# Substitutions in a minibinder against a response regulator

The surface covered by this binder was a largely helical patch on a response regulator with a CheY-like receiver domain and a winged-helix DNA-binding domain. One stretch offered aliphatic side chains and threonines, another offered longer polar side chains, and a loop contributed a phenylalanine.

Target sequence: MQKKIKVLLIEDDTDAAKEVVDFLENVGFELTVAETAVEGLTKLATQAYELLLLDLSLPDFSGFEVIKQINNQNSIPIIVLSCHTNLDAKIKAFRFGVDDYLCKPFMLEELEVRMWAILKRCSMIKFEASQALLSMDYKNQTISLNNTPLPLTAIEYKILAFLIENKNRVVYRDVLAIHLSSLSSRQSLNYHIQNIRKKLGDSSKKPKFIMTEYGTGYRLVM

Starting binder, 86 residues: SNDERQKFIKITKLIIELVGRLNSPHKEQLISMLRDVVDLLARRGPSQEIIDTLEEIIRVLEEEGKEENELTIEIIKKLIRMMRQQ

The predicted pose of the binder on its target:
């Protein structure tokens, strides 16, 4: 049995959605449609999708609310489908971390090509991350990725080691700050986290190791 | 209906994340109530007690009168509707 790639389409225009569904289901995708932002977000919370096709103009809330929630919780690629040709709207979408922006009207064949290109890039990124192993050497105060020591500062080592010791649990920002109070650092916690992410090959847009729990803290996933 | 129970739990966890981002003076109380809902869903499944709790959370958020609460309120309402449909 061929495994079809699961895609969520958030689009309130049922005729437009049907045209997209009919085309894409013939070429290897399995589409689910949500007609509102609320429906789309609840489906994203309850089912796994490999790609999101998102109209910004929805009847209940702006599609940007959907983008904001995905960037906080899920790491799936997003293609925005929009009638807005305004450069400001495109820039705003990319600053929120969408993967592509396709202006209506578009050719369905162009949409398909863009979907495959994004899925190929994301698959390559996930494959590299899924093979990574973090290990600690407490005696020498080193942390290794795939048996290669990371060039961590003393502050970065203490932060990452604490996150590893509490893996898969949220570590509150206040707890990290207290843990770091014995170190003379004028840089913010976010500055150090960003530097650790760079050394891990991690991204705040699509994190693989360090998850931001907004308003709360950070969580290391392993 | 173990699948439906898990679906309700996942939506409740989404609501917890949304509440965590609000500027609500009741944030910690609301999150505590929502964690209790997750526990009740896991142990017993959907119930009128859960619906009553979710409606109380809606009332608290509505009384705050903040536009930022509206998405969270609508997702809670969606969850209640799904529970009533079984």
């Amino acid at each position: 049995m061929q495994k079809k790639i699961k895609v969520l389409l958030i689009e309130d225009d049922t005729d437009a959605a049907k045209e997209v569904v009919d085309f894409l289901e013939n070429v290897g995708f399995e589409l689910t449609v949500a007609e509102t932002a609320v429906e789309g977000l609840t489906k994203l919370a309850t089912q796994a999708y490999e790609l999101l096709l998102l109209d910004l103009s929805l009847p209940d809330f702006s599609g940007f609310e959907v983008i904001k929630q995905i960037n906080n919780q899920n790491s799936i690629p997003i293609i925005v489908l929009s009638c807005h040709t305004n450069l400001d709207a495109k820039i705003k979408a990319f600053r929120f971390g969408v993967d592509d922006y396709l202006c209506k009207p578009f050719m369905l064949e162009e949409l398909e090509v863009r979907m495959w290109a994004i899925l190929k890039r994301c698959s390559m990124i996930k494959f590299e991350a899924s093979q990574a192993l973090l290990s600690m050497d407490y005696k020498n105060q080193t942390i290794s990725l795939n048996n290669t020591p990371l060039p961590l500062t003393a502050i970065e080592y203490k932060i990452l080691a604490f996150l590893i010791e509490n893996k898969n649990r949220v570590v509150y920002r206040d707890v990290l700050a207290i843990h770091l109070s014995s170190l003379s650092s004028r840089q913010s916690l976010n500055y150090h986290i960003q530097n650790i992410r760079k050394k891990l090959g991690d991204s705040s847009k699509k994190p693989k190791f360090i998850m931001t729990e907004y308003g709360t803290g950070y969580r290391l996933v392993m | 209906s173990n699948d439906e129970r898990q679906k309700f739990i996942k939506i409740t966890k989404l609501i917890i994340e949304l509440v965590g981002r609000l500027n609500s003076p009741h944030k910690e109380q609301l999150i505590s109530m929502l964690r209790d809902v997750v526990d009740l869903l896991a142990r017993r499944g959907p119930s009128q007690e859960i619906i009553d709790t979710l409606e109380e959370i809606i009332r608290v958020l509505e009384e705050e009168g903040k536009e930022e609460n509206e998405l969270t309120i609508e997702i809670i309402k969606k969850l209640i509707r799904m529970m009533r449909q079984q």

The binder's helix 1 ran from target Thr42 and Thr46, past Leu41 and Ala45, to Gln69, Asn72 and Gln73. Its helix 4 lay against target Val38, Leu41, Thr42 and Phe61. All structures and binding effects here were computed rather than measured, so they may be mistaken.

Each step made substitutions in the working design, meaning the best binder so far, and was compared with it.

## Step 1: Lys7 to Leu, Glu70 to Lys

This pair was predicted to bind far worse. Binder Lys7 had rested on target Thr46 and binder Glu70 on target Phe61, but the variant could not be placed reliably, leaving no new contacts to interpret.

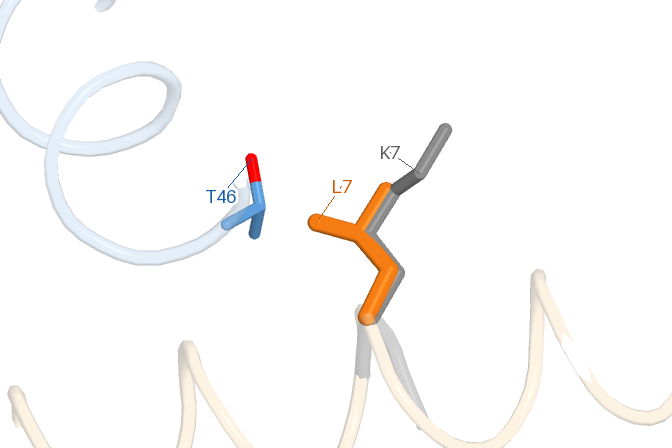
Lys7 to Leu near target Thr46, overlaid on the earlier pose, with the old side chain gray, the new one orange and target residues blue. Throughout, dashed lines are the polar contacts of just the one model drawn; a bond that most other predictions lack is treated as absent in the text.

## Step 2: Glu17 to Arg, Arg21 to Gln, Glu70 to Lys

Predicted binding improved, and all three substitutions were carried forward. Binder Arg17 touched target Gln73 without the former hydrogen bond, while binder Gln21 kept a hydrogen bond to target Gln69 but lost target Asn72. Binder Leu18 replaced Leu14 against target Gln69, and binder Lys70 still met target Phe61.

No single change could be credited. However, Lys70 was acceptable here, which suggested that Leu7 had been the difficulty in step 1.

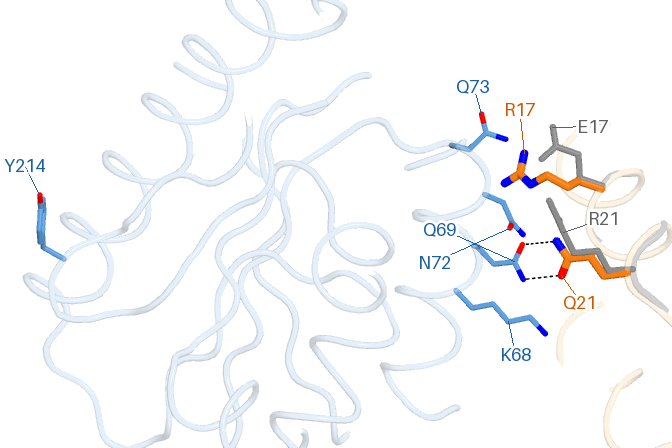
Arg21 to Gln and Glu17 to Arg, with target Gln69, Asn72 and Gln73.

## Step 3: Arg17 to Gln, Leu71 to Ile

The calculation disfavored this variant. Binder Gln17 gained a hydrogen bond to target Gln73, but Ile71 traded target Leu41 for Glu65 while keeping Phe61. Isoleucine branches closer to the backbone than leucine, and the lost hydrophobic contact may have outweighed the new bond.

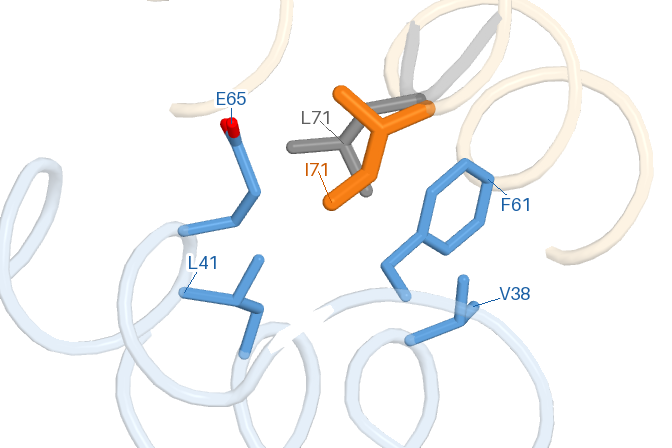
Leu71 to Ile among target Val38, Leu41, Phe61 and Glu65.

## Step 4: Leu18 to Tyr, Gln21 to Ser, Leu71 to Met

The result was a large predicted loss. Binder Tyr18 and Met71 retained their predecessors' partners, and Met71 also reached target Gln69. The short Ser21, however, gave up the hydrogen bond to that glutamine, and binder Leu14 and Ile75 both lost target Leu41. Either loss could have mattered.

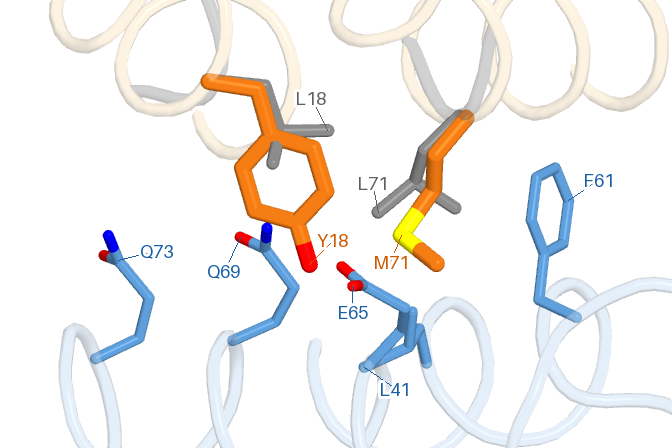
Leu71 to Met and Leu18 to Tyr near target Leu41, Phe61 and Gln69, with the old binder overlaid on the new pose.

## Step 5: Leu18 to Gln, Lys70 to Val

Predicted binding was sharply reduced. Binder Leu18 had touched target Gln69 and binder Lys70 target Phe61, whereas the variant had no dependable docking. A polar group at 18 or valine's poor helix propensity might have been responsible.

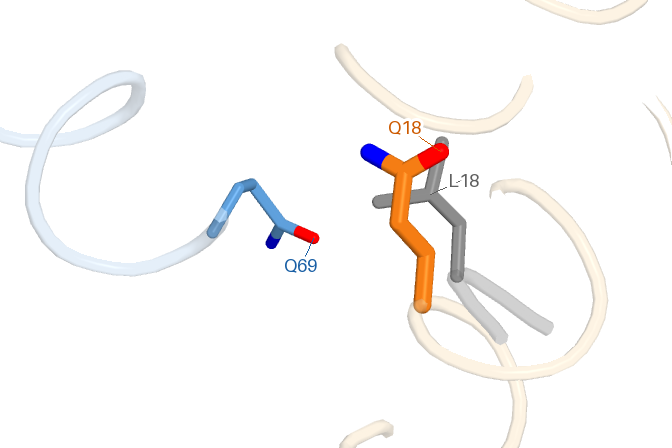
Leu18 to Gln beside target Gln69.

## Step 6: Glu68 to Arg, Ile75 to Val

This variant was predicted to bind more weakly. Binder position 68 made no stable target contact in either form. Val75, a carbon smaller than isoleucine, kept target Val38 but no longer reached target Leu41, making it the likelier cause.

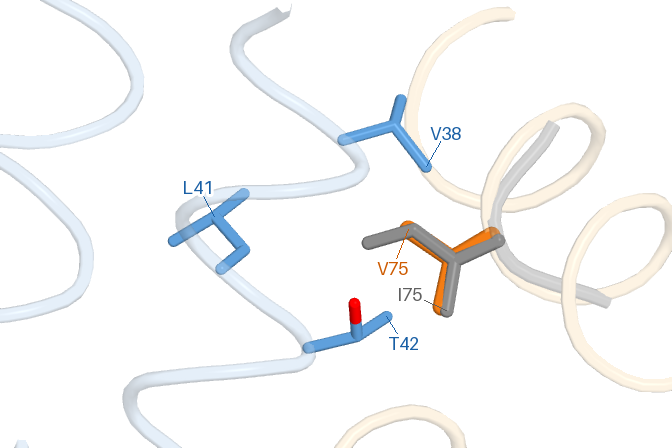
Ile75 to Val facing target Val38, Leu41 and Thr42.

## Step 7: Ile11 to Val, Arg17 to Trp

The pair was strongly disfavored by the calculation. Binder Ile11 had spanned target Thr42 and Thr46, and binder Arg17 had met target Gln73. Without a trustworthy new complex, the effect of trimming one side chain could not be separated from that of enlarging the other.

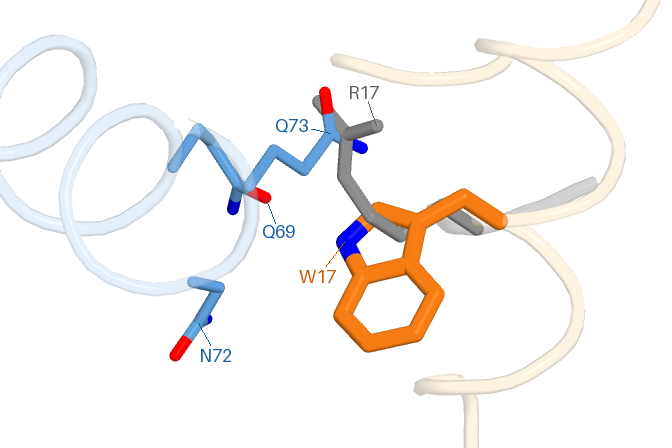
Arg17 to Trp near target Gln69, Asn72 and Gln73.

## Step 8: Ile11 to Ala, Leu71 to Trp

Much weaker binding was predicted, and the binder's placement became uncertain. Alanine was probably too short to cover target Thr42 and Thr46, while tryptophan may have crowded the space leucine had filled by target Leu41 and Phe61.

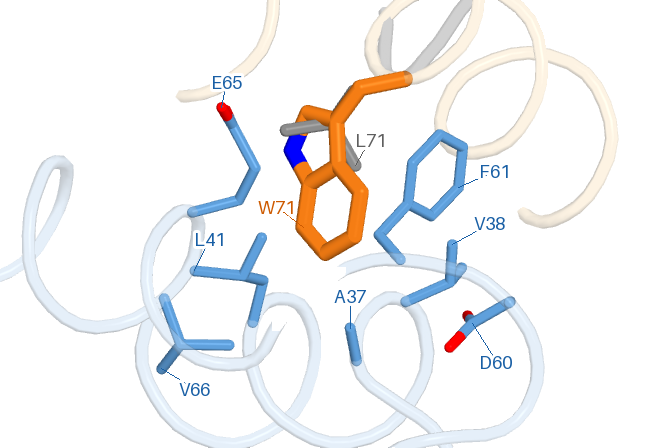
Leu71 to Trp, overlaid on the earlier pose, amid target Val38, Leu41, Phe61 and Glu65.

## Step 9: Lys7 to Gly, Lys70 to Tyr, Glu74 to Asp

Together these gave a predicted loss. Binder Gly7 only grazed target Thr46, where lysine had made fuller contact, while binder Tyr70 and Asp74 both stayed on target Phe61. Glycine may also have loosened helix 1, and any benefit from pairing aromatic rings was insufficient to compensate.

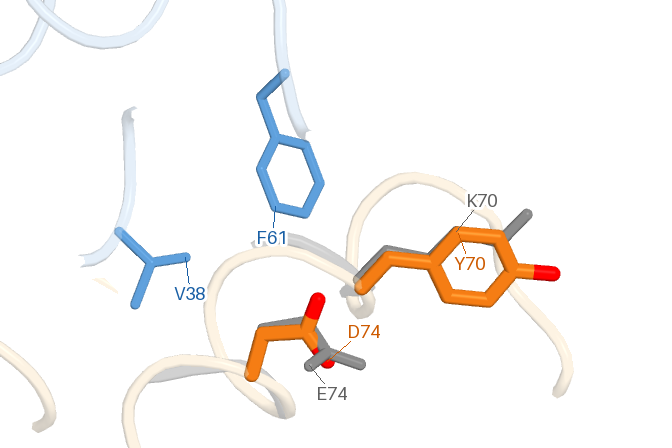
Glu74 to Asp and Lys70 to Tyr, with target Val38 and Phe61.

## Step 10: Lys10 to Arg, Lys70 to Leu, Leu71 to Ala

This combination was predicted to bind far worse and yielded no reliable complex. Binder Lys10 had touched target Thr46, and binder Lys70 and Leu71 had shared target Phe61. Removing the leucine that also reached target Leu41 was a plausible cause, though not an isolated one.

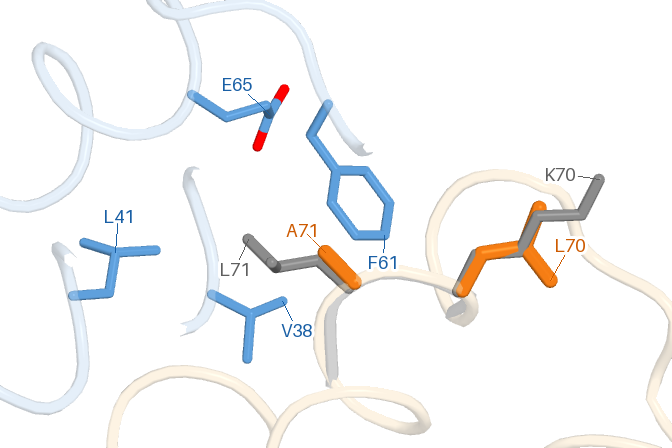
Leu71 to Ala and Lys70 to Leu, overlaid on the earlier pose, near target Leu41 and Phe61.

## Step 11: Leu14 to Phe, Leu71 to Asp

A large predicted loss followed, with no settled binding arrangement. Both binder leucines had contacted target Leu41. Aspartate would be costly to bury there, and phenylalanine may have been too bulky where Leu14 had met target Ala45.

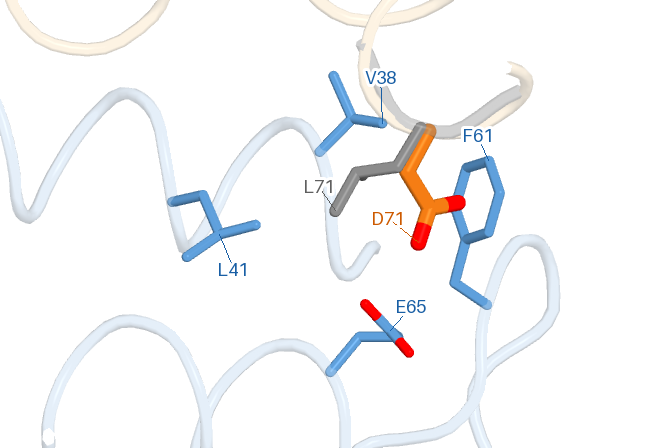
Leu71 to Asp, overlaid on the earlier pose, with target Leu41, Phe61 and Glu65.

## Step 12: Leu71 to Ile, Ile75 to Phe, Lys78 to Ser

The calculation heavily disfavored this set and could not position it with confidence. The original side chains had covered target Val38, Leu41, Thr42 and Phe61, so reshaping all three probably spoiled the fit of helix 4.

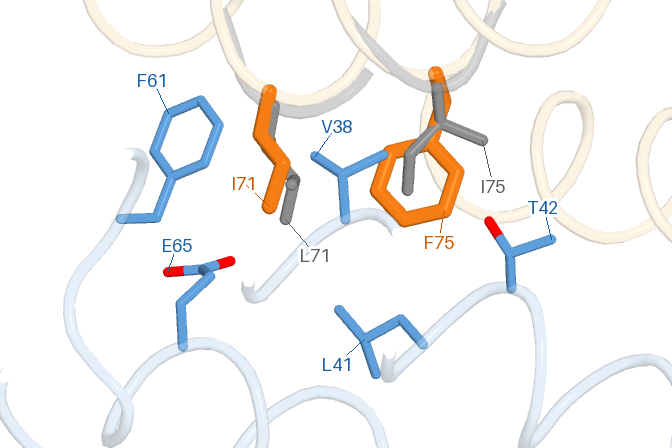
Leu71 to Ile and Ile75 to Phe, with target Val38, Leu41, Thr42 and Phe61.

## Step 13: Lys7 to Asn, Leu18 to Met

This variant was predicted to bind more tightly and became the working design. Binder Asn7 kept contact with target Thr46, as did binder Met18 with target Gln69. The unchanged binder Gln21 gained a hydrogen bond to target Asn72. Flexible methionine may have let the helix settle, although neither substitution was tried alone.

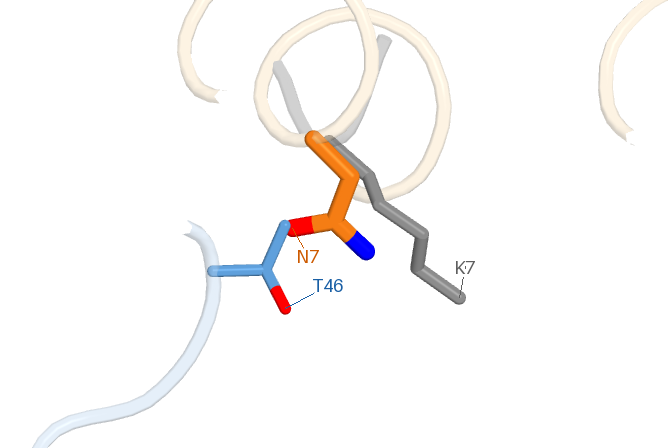
Lys7 to Asn beside target Thr46.

## Step 14: Ile11 to Gln, Lys78 to Leu

Predicted binding was greatly reduced. Binder Gln11 still touched target Thr42 and Thr46, and binder Leu78 still touched target Val38 and Thr42, so the contacts did not explain the loss. Partly burying a polar amide at 11 was one possibility.

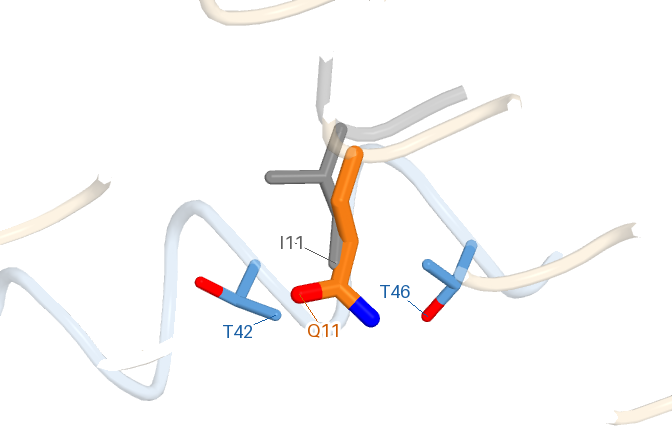
Ile11 to Gln against target Thr42 and Thr46.

## Step 15: Lys70 to Met, Leu71 to Val

These substitutions were disfavored by the calculation. Binder Met70 stayed on target Phe61. In the working design, Leu71 touched target Leu41, Phe61 and Glu65, and valine lost Leu41. As in step 3, a beta-branched residue seemed to lack the necessary reach.

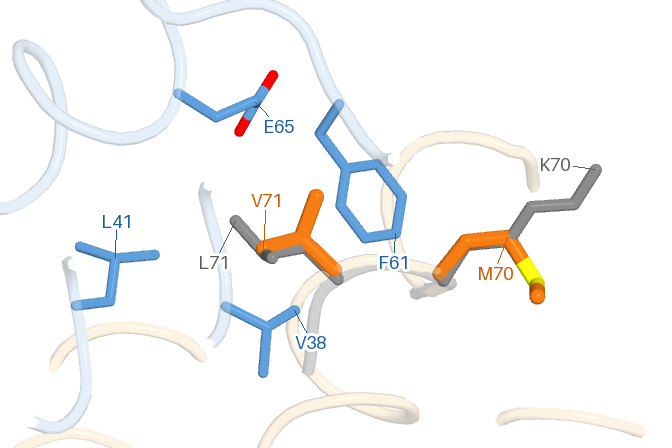
Leu71 to Val and Lys70 to Met near target Leu41, Phe61 and Glu65.

## Step 16: Ile75 to Val, Met82 to Arg

The predicted loss was large. Binder Val75 again lost target Leu41, and Arg82 made no lasting contact where methionine had brushed target Thr42. The drop exceeded that in step 6, hinting at an added cost from arginine, although the rest of the binder also differed.

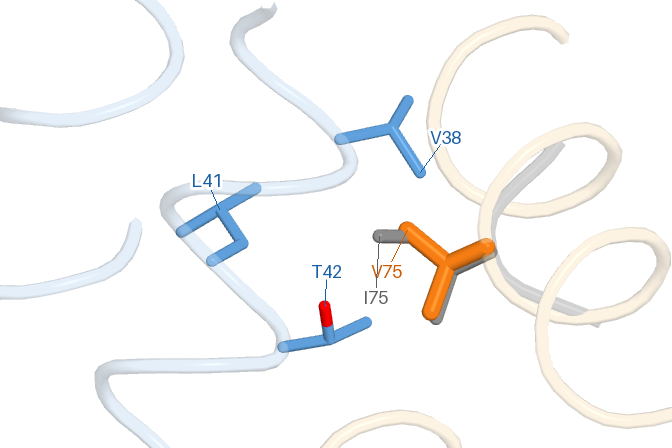
Ile75 to Val with target Val38, Leu41 and Thr42.

## Step 17: Arg17 to Asn, Lys78 to Glu

The pair brought a predicted gain, and both substitutions were kept. Binder Asn17 remained against target Gln73, while binder Glu78 retained target Val38 but lost Thr42. These contacts offered no clear explanation. Both changes made the binder's net charge more negative, which may have helped.

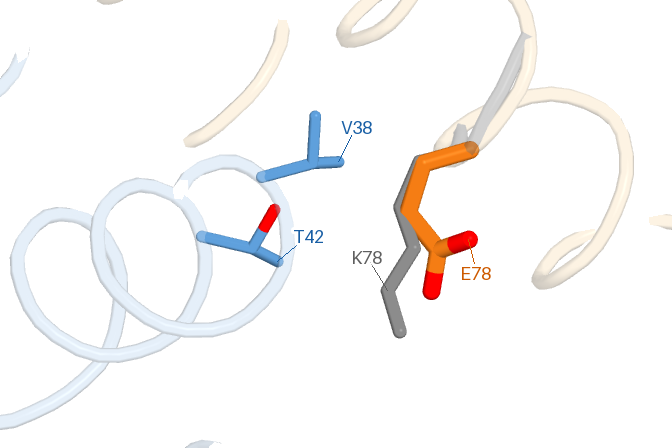
Lys78 to Glu near target Val38 and Thr42, with the old binder overlaid on the new pose.

## Step 18: Ile11 to Gln, Gly20 to Leu

This variant was predicted to bind much more weakly. Binder Gln11 kept target Thr42 but lost Thr46, and binder position 20 had no steady partner before or after. Together with step 14, this pointed toward a need for hydrophobic bulk at 11.

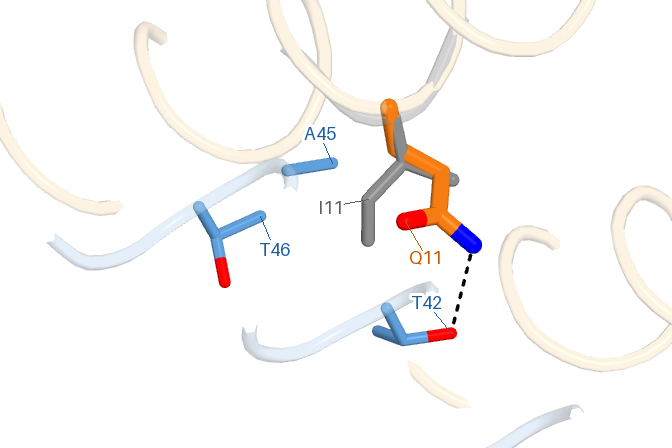
Ile11 to Gln beside target Thr42, Ala45 and Thr46.

## The final design

The design from step 17 ranked best overall. It had a confidently modelled interface and was predicted to bind far better than the start. It carried Lys7 to Asn, Glu17 to Asn, Leu18 to Met, Arg21 to Gln, Glu70 to Lys and Lys78 to Glu.

Final sequence: SNDERQNFIKITKLIINMVGQLNSPHKEQLISMLRDVVDLLARRGPSQEIIDTLEEIIRVLEEEGKEENKLTIEIIKELIRMMRQQ

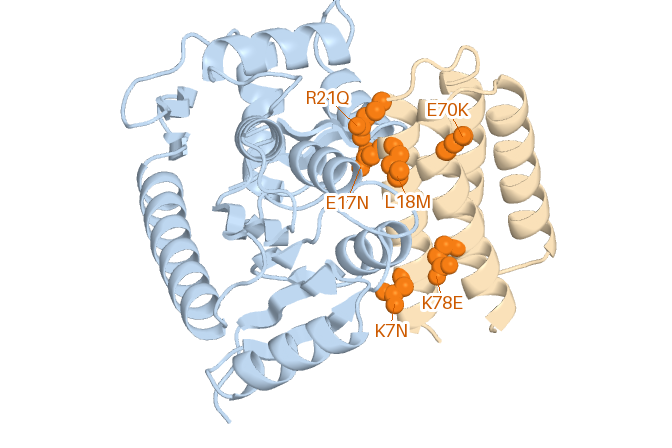
The final complex, with the target pale blue, the binder pale orange and side chains that differ from the start as orange spheres.

## What the predictions favored against this target

The calculations favored a closely fitted aliphatic center. Binder Ile11 covered target Thr42 and Thr46, while binder Leu14, Leu71 and Ile75 surrounded target Leu41 and extended to target Ala45, Phe61 and Val38, respectively. Every variant that altered one of these four binder residues fared worse, though each carried other substitutions too.

Along the polar stretch, the preferred binder had Gln21, long enough to hydrogen-bond to target Gln69 and Asn72. It also placed its Met18 against target Gln69 and its Asn17 against target Gln73. Polar or charged side chains suited the remaining edges: binder Asn7 and Lys10 by target Thr46, binder Lys70 and Glu74 by target Phe61, and binder Glu78 by target Val38.

The predictions argued against shrinking, enlarging or adding polarity to the central side chains, and in particular against giving up contact with target Leu41. Every predicted gain came from changing the surrounding positions while leaving that center intact.